# Swapping side chains on a nanobody against a PqqA binding protein

An arginine stands in a loop of the PqqA binding protein from Acetobacteraceae, bringing a positive charge to one side of the site studied here. The rest of the site includes largely hydrophobic strands and helices that mix leucines with charged residues. The binder is a nanobody (VHH) of 122 residues. Nothing here is tested at the bench: all structures and all effects on binding are a model's predictions.

Target sequence: MTPLTEQDSPGFTRGYRLQHDKVRDQWLIQAPERALIADPIAAIVLQLLDGKRSVASIIDELCSRFDAPRETIAHDVMALLSGLIEKRVLRL

Starting nanobody: QVQLVESGGGVVQAGGSLRLSCAASGSKYKILIMAWYRQAPGNVRRLVAAIDVATGATNYEDSVRGRFTISRDNAENTVSLQMNSLKPEDTAIYYCNVIEETDNPFLRIESWGQGTQVTVSS

Predicted starting complex, target first:
């Protein structure tokens, strides 16, 4: 088990991609056997993942867009990304 | 991964009724929403009706309100669509749709059935 840090730069594991369903205005993680609907905040975070941006940079970007404490944004971003890394949807 | 099996489609004359049923099995997580969508030839798949499993709250497309009723049967993980006063414009493939929670609060699993044809002749 590798704990996620803000210095990590996660990206999608091979076979997973982010897709926009324009008809329903929903963002989905497309996997080989299923689709995962991302809530609006998760969709923003996932759109910023390129395997090169650090988690810290993603958190800072969200802080510039939303009027919320950094510690709140960081907690939510870390929880989302850690869960996806555990499921191997994302990789470090 | 949930498996969805639709039944109840067929051919009916305008003004008639049909009842669609969808059985969900193999769910690993709590089902949050059960819904019916439809897709007419040349059109996108659109929501017809949805039911929130926890609250029982329903939502209907305007064109079917008052004619269609979505319900969950006493057998859990089965959703039905009672379709009354059918019109030729109701002709479509009807798809069962299920939204499941996951252990990640930011994500949901969406599953679709293979669809059942409803044809309303005038």
């Amino acid at each position: 088990m590798t704990p996620l840090t803000e210095q990590d730069s996660p990206g999608f594991t091979r076979g997973y991609r982010l897709q926009h369903d324009k008809v329903r205005d929903q963002w989905l993680i497309q996997a080989p056997e299923r689709a995962l609907i991302a809530d609006p905040i998760a969709a923003i975070v996932l759109q910023l993942l390129d395997g090169k941006r650090s988690v810290a940079s993603i958190i800072d970007e969200l802080c510039s867009r939303f009027d919320a404490p950094r510690e709140t944004i960081a907690h939510d971003v870390m929880a989302l990304l850690s869960g996806l890394i555990e499921k191997r949807v994302l990789r470090l | 991964q949930v498996q969805l099996v639709e039944s109840g489609g067929g051919v009916v004359q305008a003004g008639g009724s049909l009842r669609l049923s969808c059985a969900a099995s193999g769910s690993k997580y709590k089902i949050l929403i059960m819904a019916w969508y439809r897709q007419a030839p040349g059109n996108v798949r659109r929501l017809v009706a949805a039911i929130d499993v926890a609250t029982g709250a329903t939502n209907y497309e305007d064109s079917v309100r008052g004619r269609f009723t979505i319900s969950r049967d006493n057998a859990e993980n089965t959703v039905s669509l009672q379709m009354n006063s059918l019109k030729p414009e109701d002709t479509a493939i009807y798809y069962c749709n299920v939204i499941e929670e996951t252990d990640n609060p930011f994500l949901r699993i969406e599953s679709w059935g293979q669809g059942t044809q409803v044809t309303v002749s005038s």

Numbering runs sequentially along each chain, with no antibody scheme. At the start, the binder works mainly through CDR3. Its R108 and E110 form backbone hydrogen bonds with target strand residues I37 and A35, and its F106 does the same with target D39. Binder F106 and L107 rest against target L80 and L84, respectively. Salt bridges join binder D103 to target K87, and binder E110 to that arginine, R24.

Every swap is in the binder. Each mutant is made from, and compared with, the best design so far, called the reference.

## Mutant 1: P to R at position 105

With R in place of P105 in CDR3, the nanobody is more likely to bind, by the model. The proline has no lasting contact with the target, whereas the arginine forms a salt bridge with D76 on a target helix. Pairing with this acid probably accounts for the gain. The mutant becomes the reference.

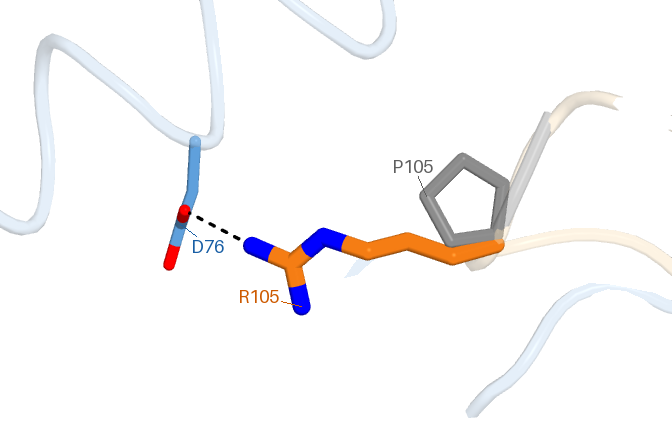
P to R at position 105 beside target D76, with the old side chain gray, the new one orange and target residues blue. Each close-up shows one of several predicted models, with close polar atoms joined by dashes; only those that persist from model to model count as bonds in the text.

## Mutant 2: V to A at position 53, E to D at position 110

The model rates this pair of swaps, in CDR2 and CDR3, more likely to bind. Neither residue at 53 holds a contact with the target. D110 keeps the glutamate's salt bridge to target R24, its backbone bond to A35 and its contact with I37, and now also nestles against A35. Binder I99 comes to rest on target I37. The shorter acid may allow a closer fit, although this mutant cannot separate the two swaps. Both enter the reference.

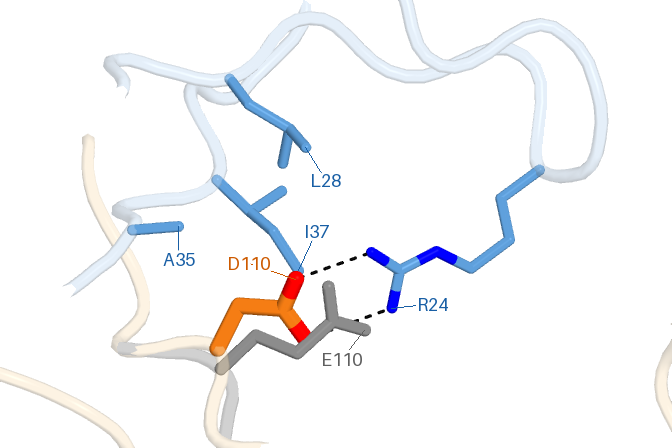
E to D at position 110, with target R24, L28, A35 and I37.

## Mutant 3: D to T at position 103, R to L at position 108

These two CDR3 swaps leave the nanobody much less likely to bind, by the model. D103 pairs with target K87, which the neutral threonine only grazes. L108 preserves the backbone bond to target I37, a contact that needs no particular side chain. The lost salt bridge is the visible suspect, but removing the arginine may matter too. The reference stands.

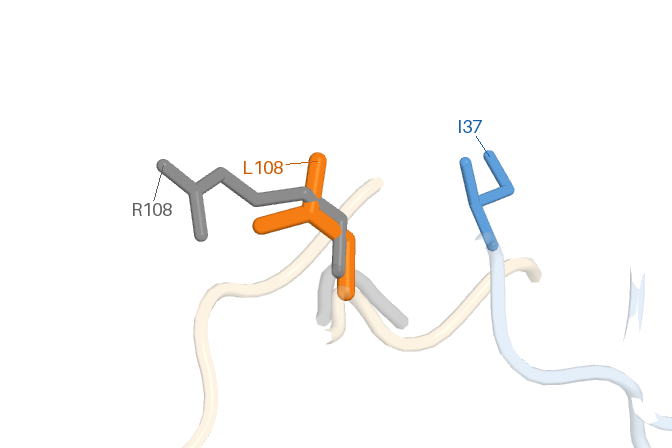
R to L at position 108, with target I37.

## Mutant 4: T to S at position 55, D to E at position 110

Binding is predicted to be less likely with S55 and E110. Position 55, in CDR2, makes no steady contact either way. The glutamate retains the salt bridge to target R24 and the backbone bond to A35, but the snug fit against A35 goes, as does binder I99's contact with target I37. This reverses the contact gains of mutant 2, suggesting that the acid's length matters. Neither swap is kept.

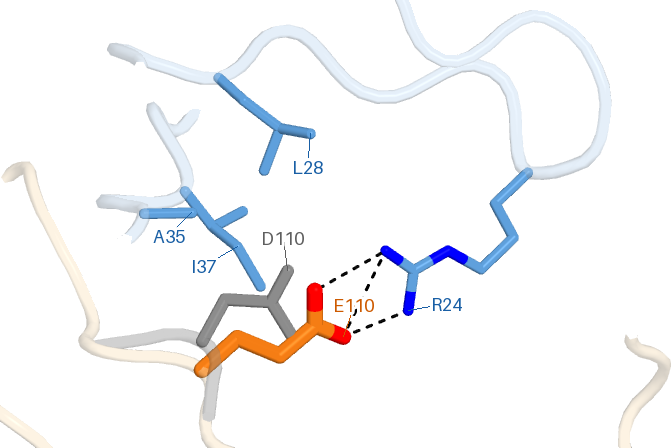
D to E at position 110, with target R24, L28, A35 and I37.

## Mutant 5: R to Y at position 105, F to S at position 106

Changing these CDR3 neighbors together makes binding less likely in the model. Y105 gives up the salt bridge to target D76 and merely brushes D39. S106 keeps the backbone bond to target D39 and adds another hydrogen bond to it, but loses the phenyl ring's packing against D39, D76 and L80. The new polar contact apparently cannot repay the combined losses, and the reference is unchanged.

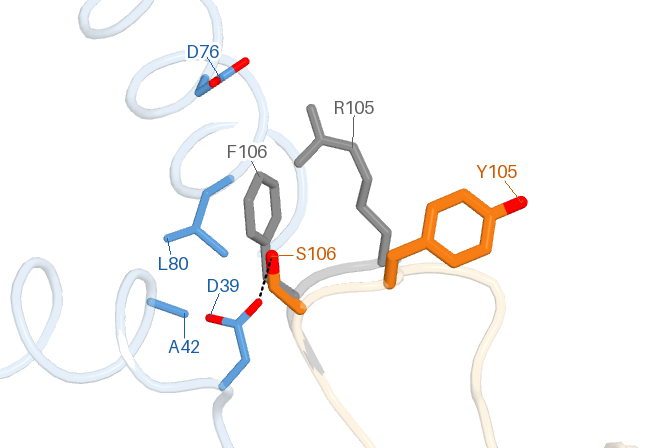
F to S at position 106 and R to Y at position 105, with target D39, A42, D76 and L80.

## Mutant 6: A to G at position 54, T to S at position 102

The mutant carrying G54 in CDR2 and S102 in CDR3 is more likely to bind, by the model. Neither position has a steady target contact before or after. Elsewhere, binder D110 gains contact with target L28. The smaller residues might let the loops settle differently, but the contacts offer no direct explanation. Both swaps are carried into the new reference.

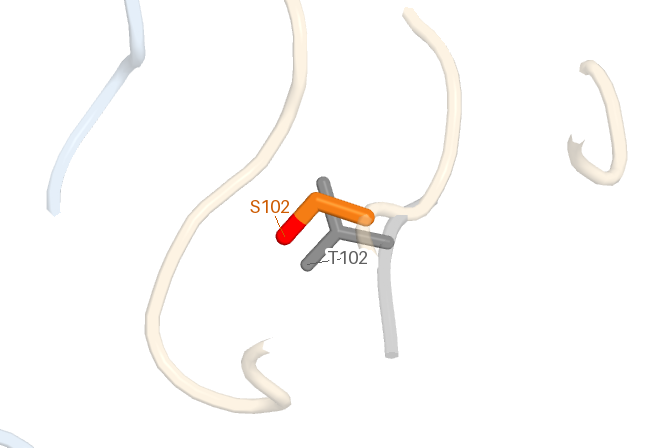
T to S at position 102, with no target residue near enough to draw.

## Mutant 7: N to G at position 97, N to Y at position 104

Replacing both CDR3 asparagines makes the nanobody far less likely to bind, according to the model, which cannot place it reliably on the target. In the reference, N97 lightly touches target R24, and N104 skims L80, G83 and L84. A tyrosine could crowd that helix, and a glycine could loosen the base of the loop, but both ideas are guesses. The swaps are dropped.

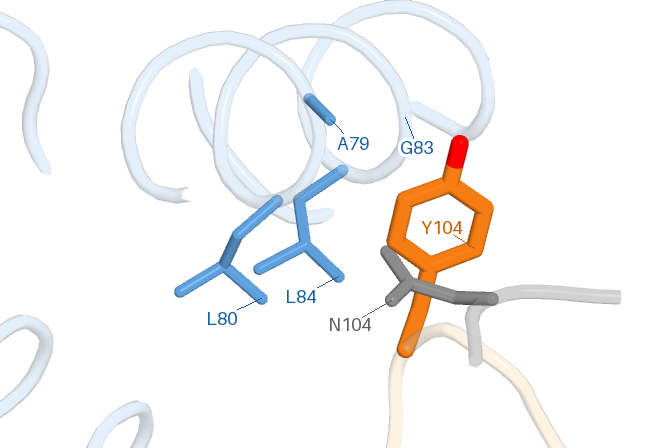
N to Y at position 104, laid onto the reference's pose, with target A79, L80, G83 and L84.

## Mutant 8: I to R at position 99

An arginine at 99 in CDR3 makes predicted binding much less likely. Like the isoleucine, it lies against target I37, and it adds a hydrogen bond to Q26. However, it also brings a positive charge close to target R24. Binder L107 loses its contact with target I29, and binder D110 its contact with L28. Repulsion and a disturbed fit plausibly outweigh the new bond, so I99 stays.

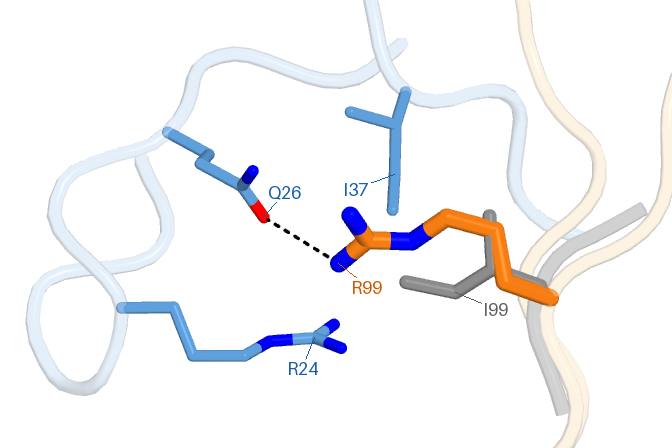
I to R at position 99, with target R24, Q26 and I37.

## Mutant 9: D to N at position 110

By the model, the N110 mutant is far less likely to bind, and no dependable pose emerges. D110 pairs with target R24 while fitting against L28, A35 and I37. Asparagine is nearly the same size and shape but neutral, so this lone swap points to the negative charge as essential. The reference keeps D110.

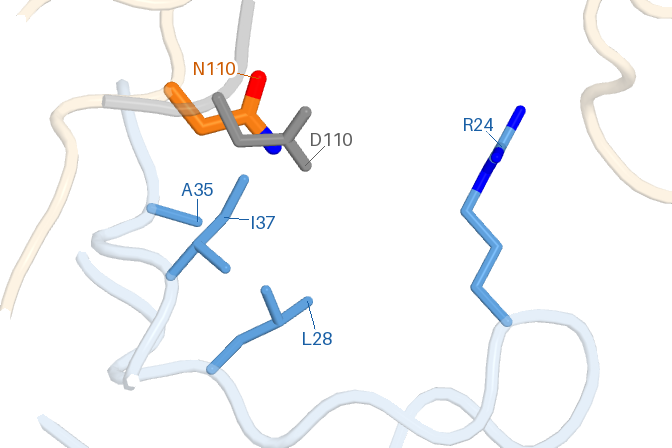
D to N at position 110, with target R24, L28, A35 and I37.

## Mutant 10: R to P at position 105, D to E at position 110

Restoring both starting residues gives a nanobody that the model finds less likely to bind. P105 loses the salt bridge to target D76. E110 still pairs with target R24 but no longer fits against L28 and A35. In the binder framework, Y37 gains a hydrogen bond to target R24 while W112 loses contact with it. The result agrees with mutants 1 and 2, and the reference holds.

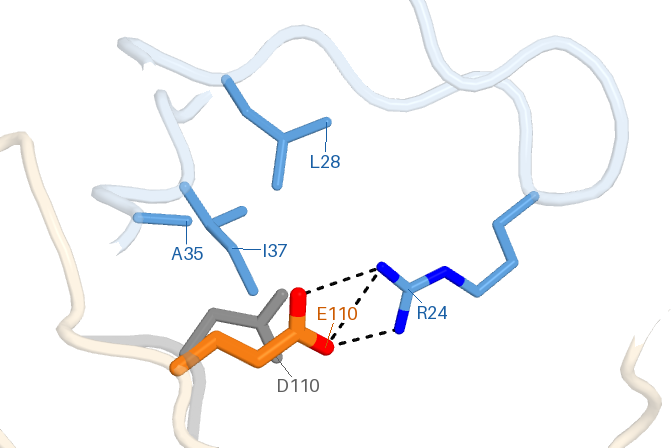
D to E at position 110, with target R24, L28, A35 and I37.

## Mutant 11: I to D at position 99, D to N at position 110

Moving the acid from 110 to 99 leaves binding much less likely, as modelled. D99 takes over the salt bridge to target R24 but gives up the isoleucine's contact with I37. N110 keeps only the backbone bond to target A35 and contact with I37. Binder N97 gains a hydrogen bond to target R24, and binder Y37 and R45 meet target V23, while binder L107 leaves target I29. An acid at 99 seems to be no substitute for one at 110. Both swaps are discarded.

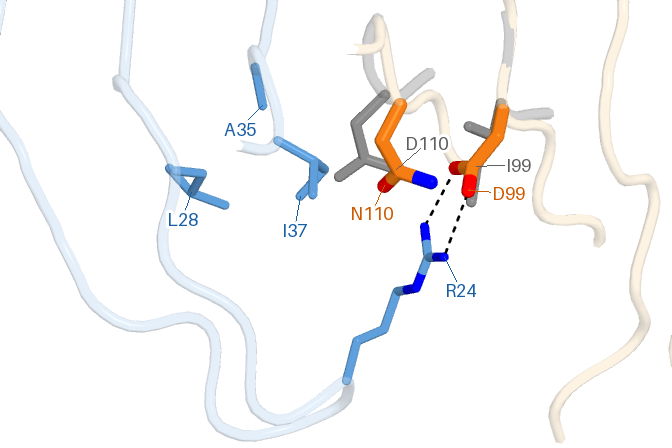
D to N at position 110 and I to D at position 99, with target R24, L28, A35 and I37.

## Mutant 12: R to F at position 108, D to R at position 110

With F108 and R110, the model judges the nanobody far less likely to bind and finds no trustworthy arrangement. In the reference, both positions bond through their backbones to the target strand. An arginine at 110 would turn attraction to target R24 into repulsion, which could be enough to explain the result. The phenylalanine's share is unknown, and neither swap is kept.

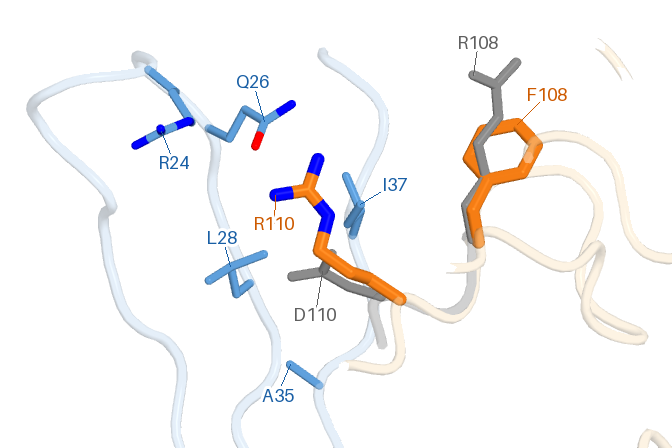
D to R at position 110 and R to F at position 108, with target R24, Q26, L28, A35 and I37.

## Mutant 13: I to L at position 99, L to F at position 107

These two hydrophobic swaps make the mutant less likely to bind, by the model. F107 keeps the leucine's contacts with target I29, A38 and L84, and also reaches L36, L46 and L80. Its binder neighbor F106 gains target A42 but loses D76. Meanwhile, L99 only skims target I37, and binder D110 loses target L28. Wider contact at 107 may come at the cost of fit elsewhere, though either swap could be responsible. The reference remains.

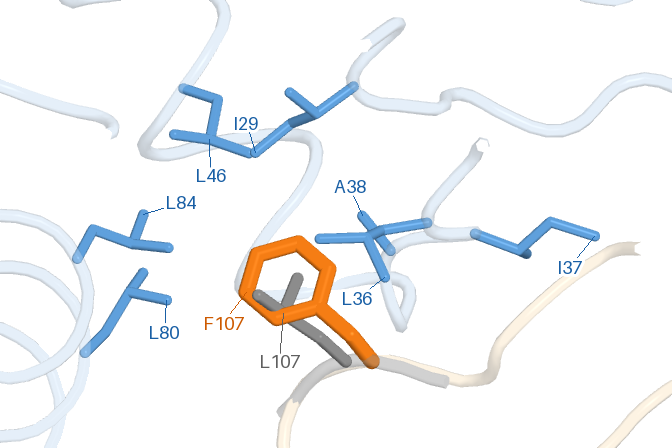
L to F at position 107, with target I29, L36, I37, A38, L46, L80 and L84.

## Mutant 14: I to L at position 99, D to N at position 103

The combination of L99 and N103 is much less likely to bind in the prediction. The leucine makes only glancing contact with target R24 and I37, and binder D110 again loses target L28. N103 stays near target K87 but cannot form a salt bridge. As in mutant 3, losing this charge accompanies a large drop, although it is never tested alone. Both swaps are set aside.

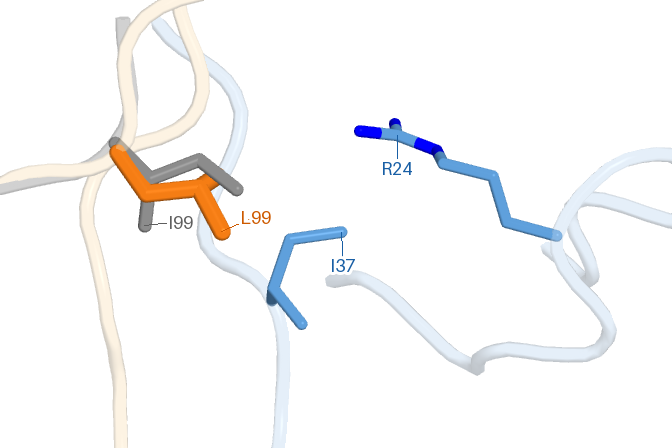
I to L at position 99, with target R24 and I37.

## Mutant 15: L to I at position 107, D to V at position 110

Putting in I107 and V110 makes binding far less likely, by the model, and leaves the pose uncertain. Valine has no charge to offer target R24. Isoleucine branches closer to the backbone than leucine and might sit differently against target I29, A38 and L84, but its effect cannot be separated from the loss of the acid. The reference is retained.

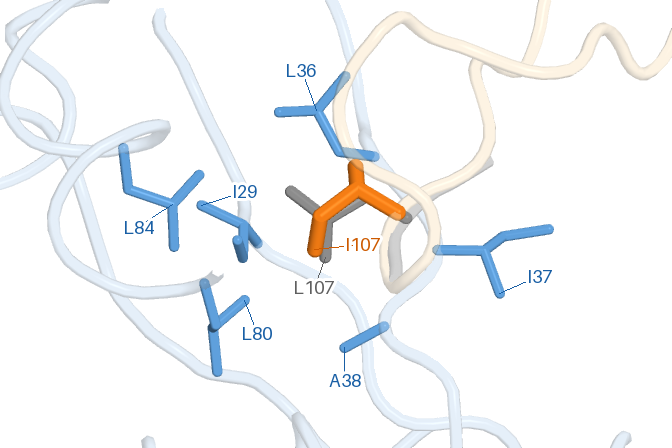
L to I at position 107, with target I29, L36, I37, A38, L80 and L84.

## Mutant 16: N to D at position 97

The model makes the D97 mutant less likely to bind. Where the asparagine just touches target R24, the aspartate forms a salt bridge, while binder D110 loses contact with target L28. A second acid may compete for an arginine that already has a partner, or may cost too much to strip of water. N97 stays.

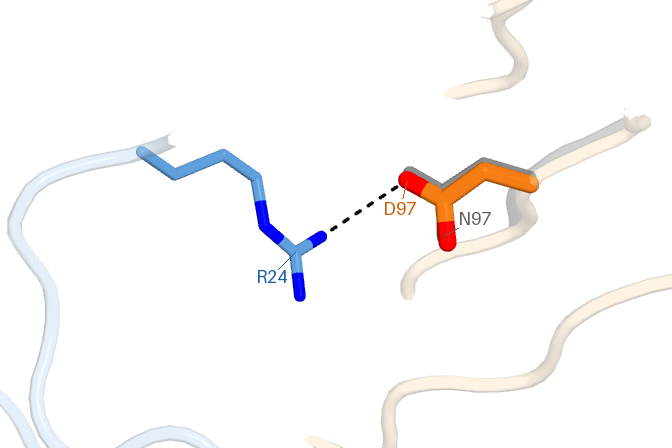
N to D at position 97, with target R24.

## Mutant 17: D to E at position 110

On its own, glutamate at 110 is less likely to bind than aspartate, by the model. The salt bridge to target R24, backbone bond to A35 and contact with I37 survive, but close packing against L28 and A35 does not. Binder Y37 gains a hydrogen bond to target R24, binder W112 loses R24, and binder L107 loses target I29. This isolates the preference suggested by mutants 2, 4 and 10: the extra methylene appears to loosen the fit. D110 is kept.

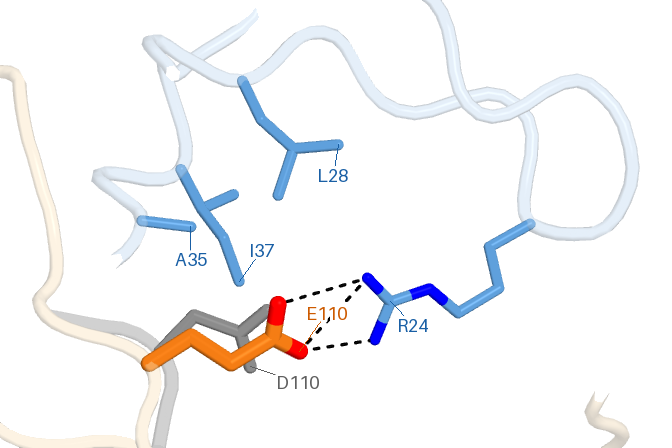
D to E at position 110, with target R24, L28, A35 and I37.

## Mutant 18: D to V at position 110

Valine alone at 110 makes predicted binding far less likely, with no reliable placement on the target. A hydrophobic residue might seem suited to target L28, A35 and I37, but like asparagine it leaves R24 without its acidic partner. This swap would suffice to explain mutant 15, so the effect of I107 remains unknown. The reference does not change.

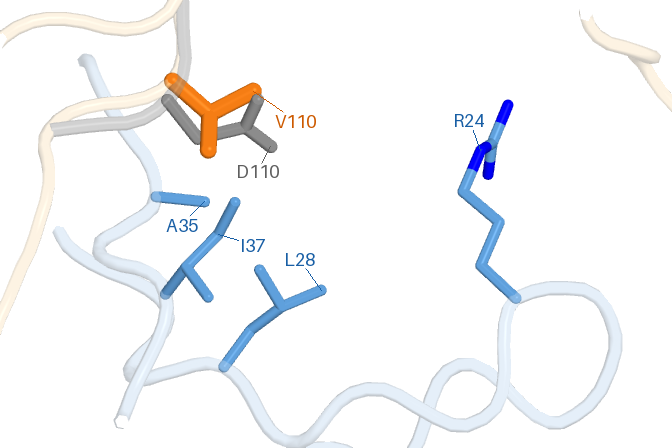
D to V at position 110, with target R24, L28, A35 and I37.

## Mutant 19: N to R at position 104

With arginine at 104, the nanobody is much less likely to bind, by the model. The asparagine only skims the target helix. The arginine presses against target G83 and K87, hydrogen-bonds to the G83 backbone and pairs with E86, but it also puts its charge close to that of K87. Binder F106 loses target A79, and binder D110 loses target L28. Repulsion may contribute, and so may bulk, which would also fit the tyrosine of mutant 7. N104 stays.

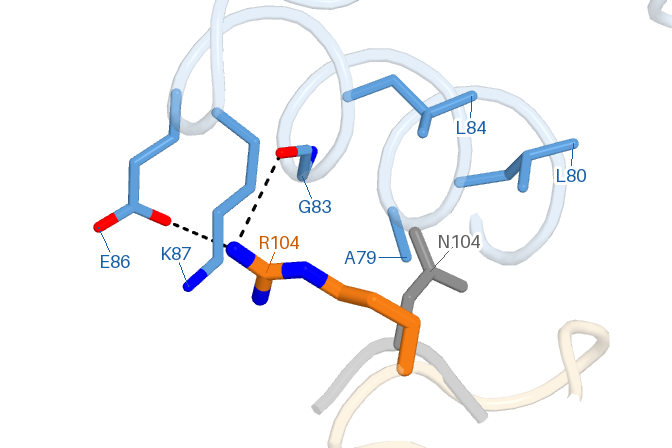
N to R at position 104, with target A79, L80, G83, L84, E86 and K87.

## The best design

The best design overall is mutant 6. It carries V to A at position 53, A to G at position 54, T to S at position 102, P to R at position 105 and E to D at position 110. By the model, it is far more likely to bind than the starting nanobody, and its interface is predicted with confidence.

Final nanobody: QVQLVESGGGVVQAGGSLRLSCAASGSKYKILIMAWYRQAPGNVRRLVAAIDAGTGATNYEDSVRGRFTISRDNAENTVSLQMNSLKPEDTAIYYCNVIEESDNRFLRIDSWGQGTQVTVSS

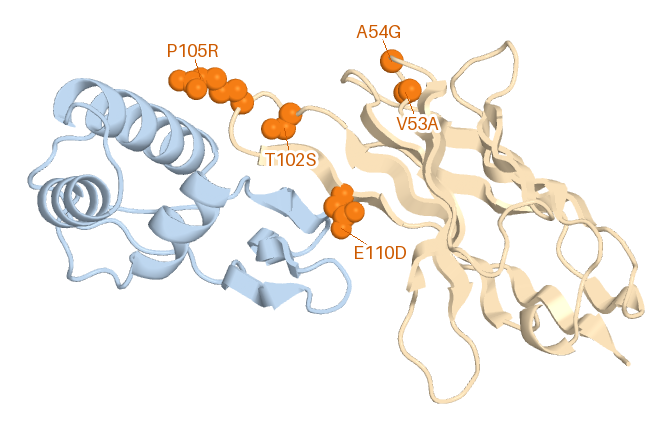
The final complex, with the target pale blue, the binder pale orange and side chains that differ from the start as orange spheres.

## What this target wants from a binder

The predictions favor a CDR3 that runs along the target's strand, with backbone bonds from binder positions 106, 108 and 110 to target D39, I37 and A35. Around these, they favor well-placed opposite charges. The clearest is a short acid at 110 facing target R24: glutamate does less well, and neutral residues do far less well. Arginine at 105 suits target D76. Aspartate at 103 appears to suit target K87, though that evidence comes from paired swaps.

Hydrophobic side chains fill the space between. Binder F106 covers target A79 and L80, binder L107 meets target I29, A38 and L84, and binder I99 and I109 rest on target I37 and L36. In the binder framework, Y37 and W112 lie against target R24.

The predictions argue against positive charge near target R24 or K87, against bulky residues at binder position 104, and against an extra acid at 97. They also show that a new contact need not help: the salt bridges gained at 97 and 104 both come with a looser fit elsewhere and a lower predicted likelihood of binding.